Mutating a nanobody against a Vibrio response regulator

The target was a Vibrio response regulator, or possibly one domain of it: NKRTIMVVDDNESLRKFTAMLLEKQGFEVIQTEDGQQAISALDTNDIDLILMDIEMPVMDGVETSRRIRVSNKPYASVPIIAHTGDSSPVTLDKIGSSGMSDFIVKPADKNRLFDKIANWI

The starting binder was a nanobody of 118 residues: EVQLVESGGGLVQPGGSLRLSCAASDYTSSIYLMGWYRQAPGKGREFVAAINIYGITAYADSVKGRFTISRDNSKNTVYLQMNSLRAEDTAVYYCAAVVLTNFSKNYWGQGTQVTVSS

The site combined helical target residues, including S13, L14, F17, M20, L21, K24 and K110, with loop residues such as N11, E55 and K106 through D109. Residues are numbered sequentially along each chain, not by an antibody scheme. All structures and binding effects described here were computed, and none was checked by experiment.

In the starting model, the binder surrounded target F17 with L33 from CDR1 and A50, N52, I56 and A58 from CDR2. Binder Y32 and F103 rested against target L14 and P107, while CDR3 formed hydrogen bonds to target N11 and S13. Each variant was made from, and compared with, the parent sequence, meaning the best design up to that point.

I56F + L100R scored below the parent sequence. In CDR2, I56 had touched target F17 and K110, whereas the phenylalanine lay against D109 and K110. In CDR3, L100 had covered target P107, and the arginine found no stable partner. Either loss of nonpolar contact could have been responsible, and neither mutation was kept.

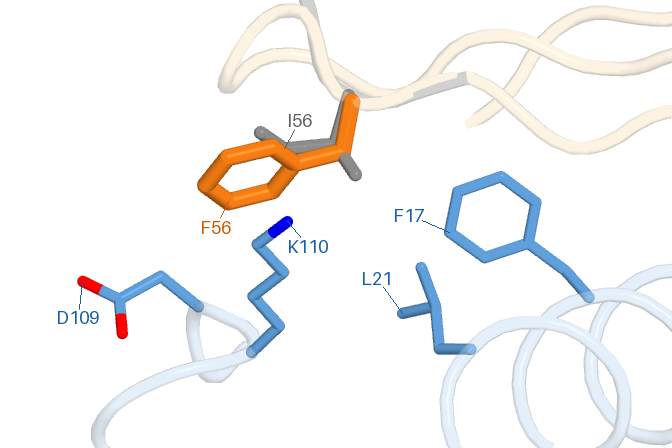
Binder I56F is shown with target F17, L21, D109 and K110, with the old side chain in gray, the new one in orange and target residues in blue. These views use one predicted model apiece and draw its polar contacts as dashes; only those that persist from model to model count as bonds in the text.

L33K + F103L was predicted to be severely damaging. L33 had sat against target S13 and F17, and F103, in CDR3, against L14, K106 and P107. The variant could not be placed reliably on the target, so its contacts were unknown. Burying a lysine beside an aromatic ring is often costly, but that effect could not be separated from the change at 103.

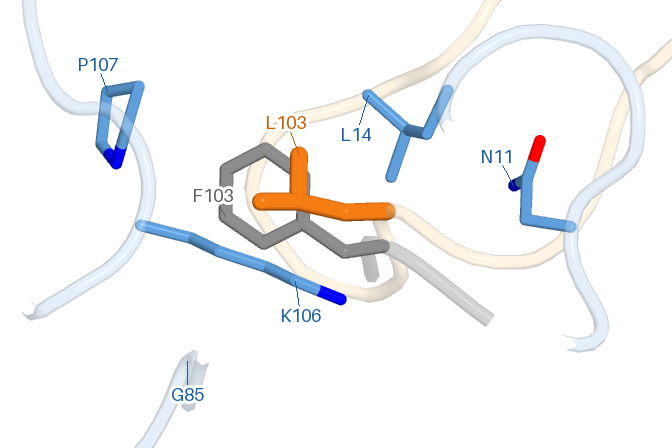
Binder F103L is shown near target N11, L14, K106 and P107, with the variant laid onto the parent's pose.

Computed binding went down sharply with Y32R + A50D, which also left the binding arrangement uncertain. Y32 had contacted target L14 and P107, and A50 had contacted F17. Both mutations put charge where the binder had faced nonpolar side chains, a plausible reason for the loss, since charged groups resist giving up their surrounding water.

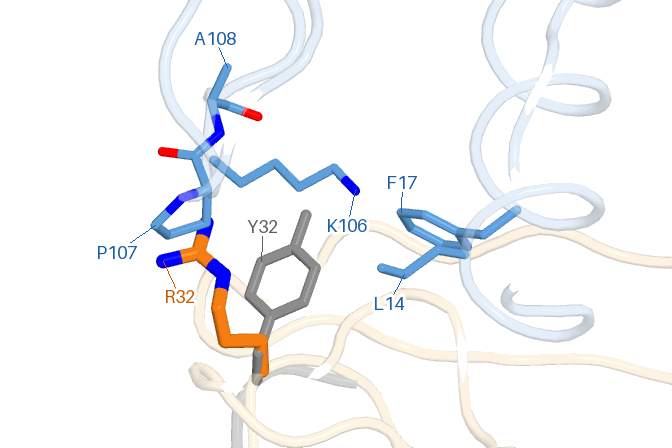
Binder Y32R is overlaid on the parent's pose beside target L14, F17 and P107.

Y54F, in CDR2, left predicted binding essentially unchanged. The tyrosine had leaned on target D109, and the phenylalanine touched both A108 and D109, while binder F103 picked up target G85. The hydroxyl appeared dispensable, but removing it brought no clear gain, so the parent sequence stayed as it was.

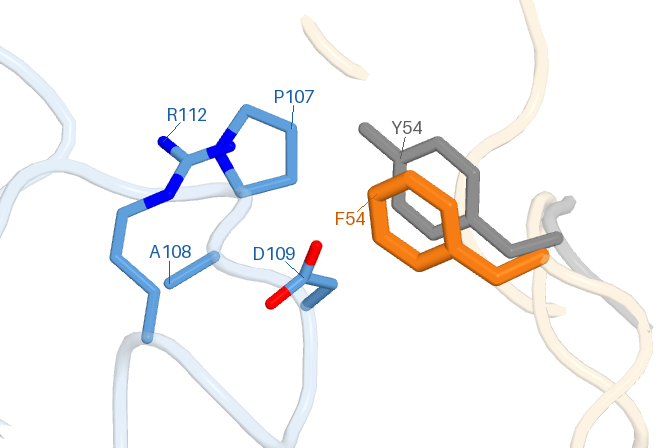
Binder Y54F is shown beside target P107, A108, D109 and R112.

With F103G, predicted binding was reduced. The phenylalanine had packed against target L14, K106 and P107 and made a backbone hydrogen bond to N11, whereas glycine only grazed E55. Binder V98 and S104 gained contact with target N11, and binder L100 with target K106, but in this sequence those additions apparently did not compensate.

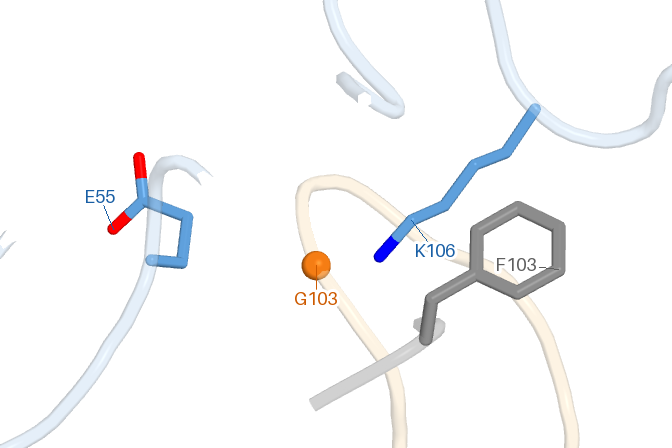
Binder F103G is shown with target E55 and K106, with the old binder laid onto the new pose.

Y32W + F103H scored far below the parent sequence. Tryptophan retained the tyrosine's contacts with target L14 and P107 and added F17. Histidine lay against target E55 in place of the phenylalanine's former partners. The lost CDR3 contacts or the extra bulk in CDR1 may have mattered, and the pair did not reveal which.

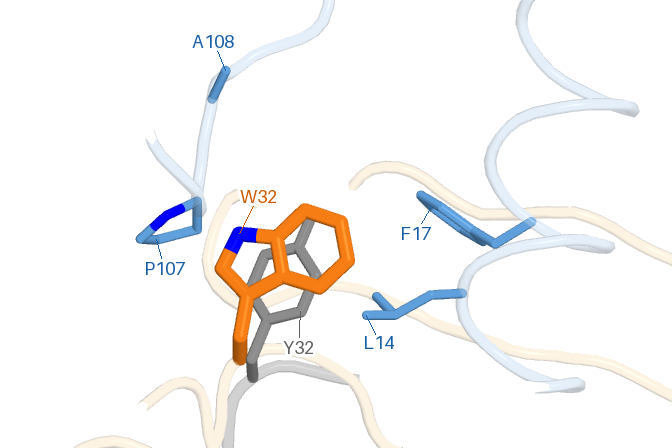
Binder Y32W is shown among target L14, F17, P107 and A108.

N106R made the nanobody much less likely to bind, by the model. This CDR3 asparagine had formed hydrogen bonds to target N11 and S13, and with arginine no dependable complex emerged. A short amide can both donate and accept hydrogen bonds at close range, a role that the long, charged arginine probably could not fill.

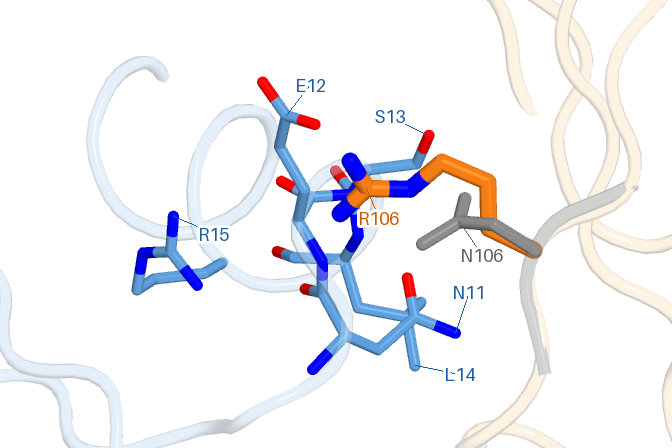
Binder N106R is overlaid on the parent's pose near target N11, E12, S13 and R15.

N52D + Y54F was predicted to be advantageous and became the new parent sequence. D52 touched target F17, as the asparagine had, while F54 spread across P107, A108 and D109. Binder F103 exchanged target P107 for G85. Because Y54F alone had been neutral, the gain seemed to come from N52D or from the combination, although the contacts did not explain why aspartate would help.

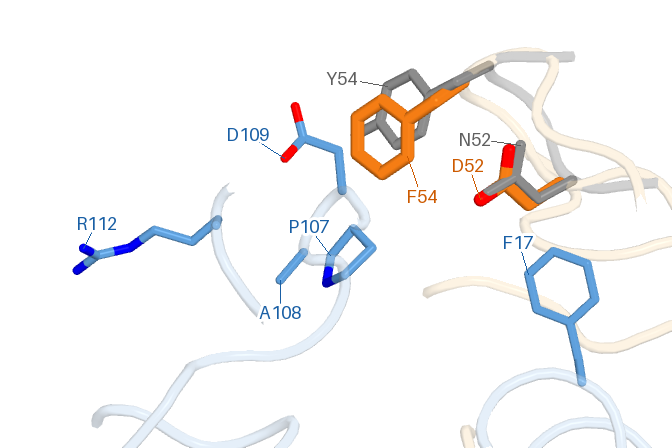
Binder N52D + Y54F is shown with target F17, P107, A108, D109 and R112.

Computed binding went up with I56N, and this mutation was carried forward too. The asparagine gave up the isoleucine's contact with target F17, stayed against K110 and formed a hydrogen bond to D109. Binder Y37 lost its contact with target E12. Position 56 lay where the nonpolar patch met charged residues, so a small polar side chain may have suited that border better than a hydrophobic one.

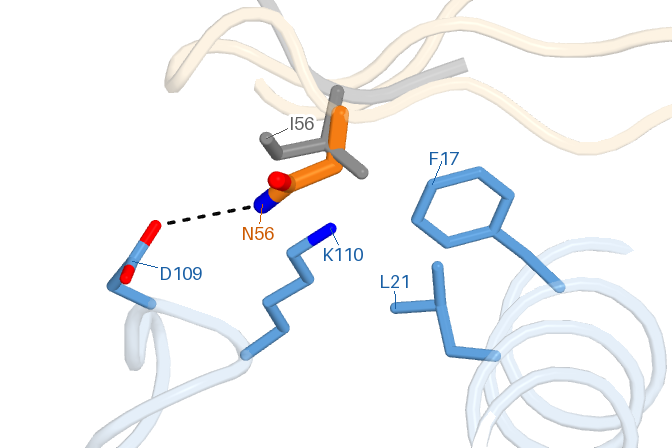
Binder I56N is shown among target F17, L21, D109 and K110.

A58L, in CDR2, was predicted to be damaging. Leucine kept the alanine's contacts with target F17 and M20 and reached L21 as well. However, the hydrogen bonds from binder N56 to target D109 and from the binder T57 backbone to target K24 disappeared, as did a contact between binder L33 and target L14. The larger side chain may have pushed its neighbors out of position.

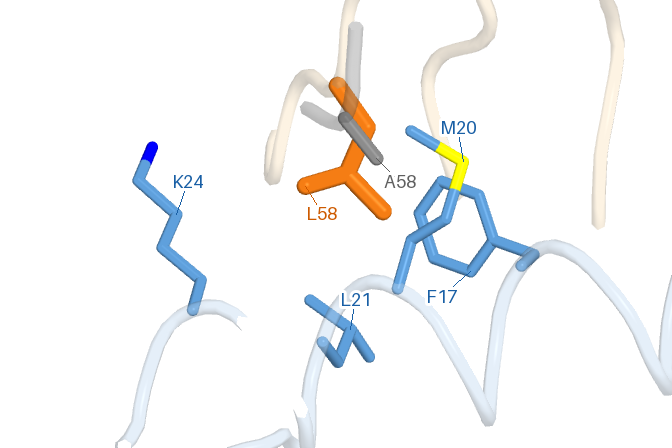
Binder A58L is shown facing target F17, M20, L21 and K24.

N102G, in CDR3, was predicted to be tolerated, with no gain, and was not adopted. The asparagine had no consistent partner, and glycine only brushed target E55. Nearby, binder F103 traded target N11 and L14 for E55, while binder L100 and S104 gained target K106 and N11, respectively. The salt bridge from framework R45 to target E12 was lost. These shifts appeared to balance out.

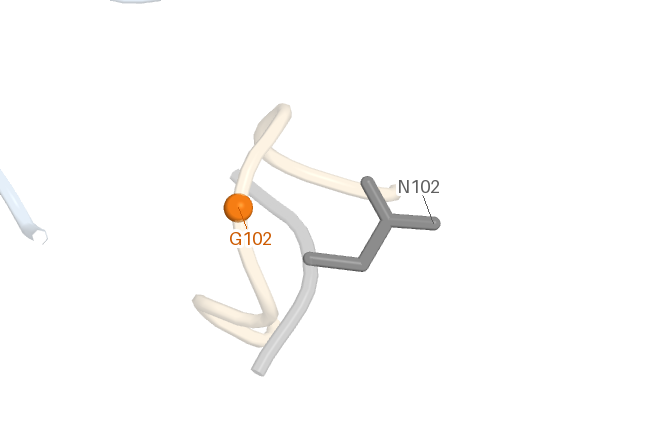
Binder N102G is shown with the old binder laid onto the new pose and no target residue close enough to draw.

Y32G scored about level with the parent sequence, which was retained. Removing the ring ended this position's packing against target L14 and P107, and polar links to target E12, D109 and N11 were lost elsewhere. Binder I53 now touched target P107, and binder F103 reached target E55 and M56. Those new contacts may have made up for the missing tyrosine.

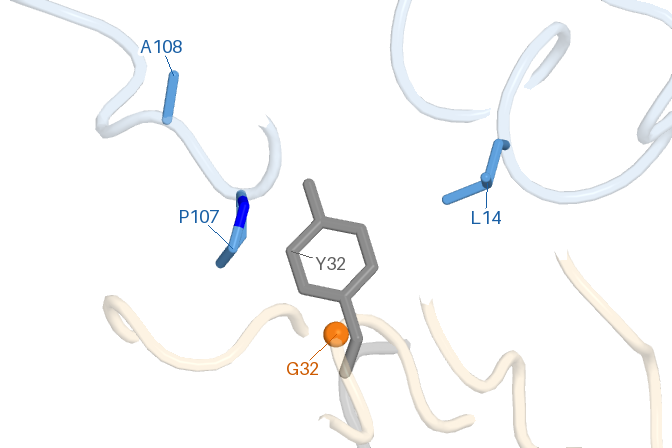
Binder Y32G is shown next to target L14, P107 and A108.

When F103G was made in the parent sequence carrying N52D + Y54F + I56N, predicted binding was improved, and the mutation was kept. Glycine made no lasting contact where phenylalanine had engaged target N11, L14, G85 and K106. Binder S104 gained a hydrogen bond to target N11 as binder K105 lost one, and binder L100 gained target K106. Binder L33 and R45 let go of target L14 and E12, respectively.

The same mutation had lowered computed binding in the starting design. The altered CDR2 may have held the nanobody in a way that let a more flexible CDR3 settle favorably, though the contacts did not establish this. A mutation rejected in one sequence can therefore be worth testing in another.

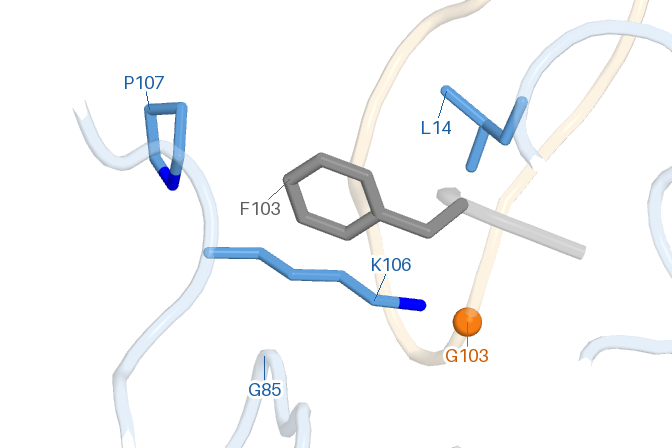
Binder F103G is shown beside target L14, G85, K106 and P107.

Predicted binding was unchanged by the reversion F54Y, so F54 stayed. Tyrosine covered the same target residues, P107, A108 and D109, and added a hydrogen bond to the P107 backbone. Such a bond replaces one to water and may yield little net benefit. As before, the two rings seemed interchangeable.

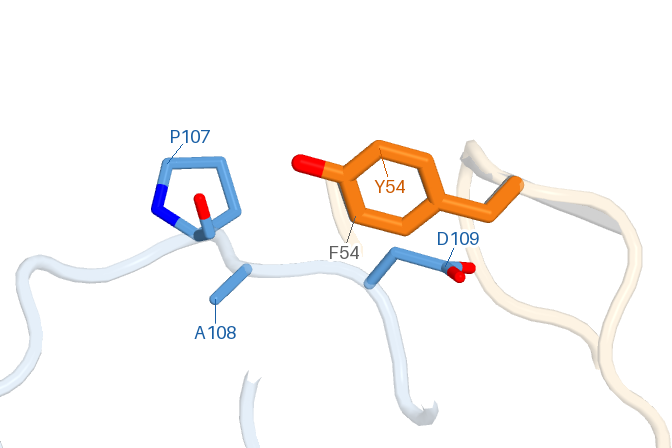
Binder F54Y is shown against target P107, A108 and D109.

L100Y scored below the parent sequence. Leucine had packed against target K106 and P107. Tyrosine kept K106 but left P107, touching G85 and forming hydrogen bonds to E55 and the G85 backbone. Meanwhile, binder V98 lost target L14, and binder S104 lost its hydrogen bond to target N11. The new polar contacts were apparently worth less than those they displaced.

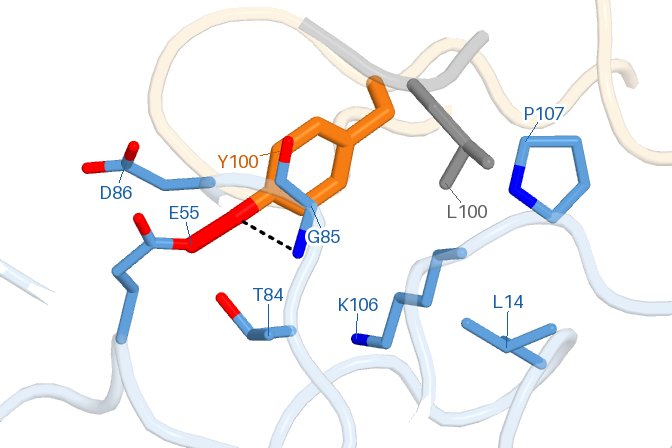
Binder L100Y is shown with target L14, E55, G85, K106 and P107.

Computed binding went down steeply with F54L. Leucine still touched target P107, A108 and D109, but the hydrogen bonds from binder N56 and T57 to target D109 and K24 were lost, along with binder L100's contact with target P107. New packing elsewhere, on target L14, L21 and P107, did not offset this. A flat ring at 54 probably seated CDR2 in a way that a branched side chain could not.

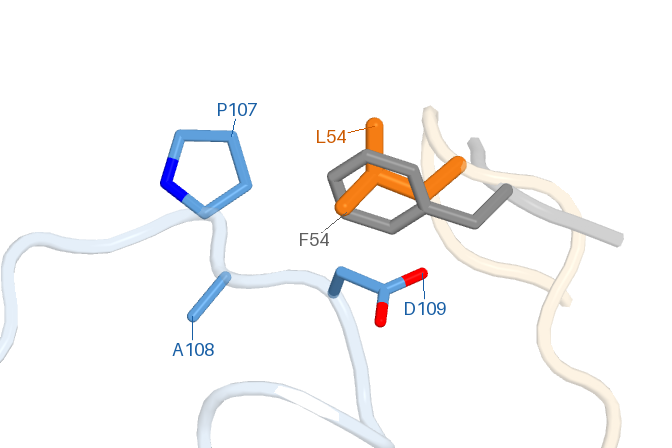
Binder F54L is shown next to target P107, A108 and D109.

The best design overall carried N52D + Y54F + I56N + F103G. Its predicted binding was far better than that of the starting nanobody, and its interface was modeled with confidence.

Its sequence was: EVQLVESGGGLVQPGGSLRLSCAASDYTSSIYLMGWYRQAPGKGREFVAAIDIFGNTAYADSVKGRFTISRDNSKNTVYLQMNSLRAEDTAVYYCAAVVLTNGSKNYWGQGTQVTVSS

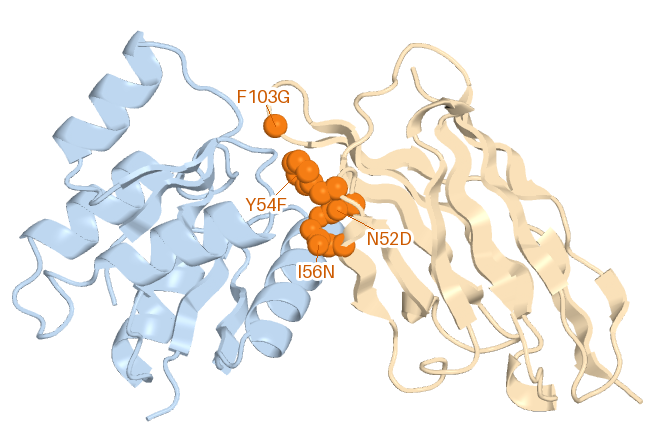
The whole final complex is shown with the target in pale blue, the binder in pale orange and the side chains that differ from the start as orange spheres.

Taken together, the predictions favored a binder that covered target F17 and M20 with L33, F47, A50, D52 and A58, with alanine preferred to leucine at 58. Along target P107 to K110, they favored phenylalanine or tyrosine at binder position 54 and an asparagine at 56 able to bond to D109. In CDR3, they favored leucine at 100 against target K106 and P107, and short polar side chains at 104 and 106 facing target N11. Glycine at 103 was preferred only once CDR2 had changed, and the side chains at 32 and 102 were dispensable where glycine was tested.

The changes to avoid, by the model, were leucine at 54 or 58, tyrosine at 100 and arginine at 106. New charges at 32, 33, 50 or 100 were also suspect, though each was tried only as part of a pair. Extra contacts at a mutated position did not improve predicted binding when they came at the cost of neighboring hydrogen bonds to target N11, K24 or D109.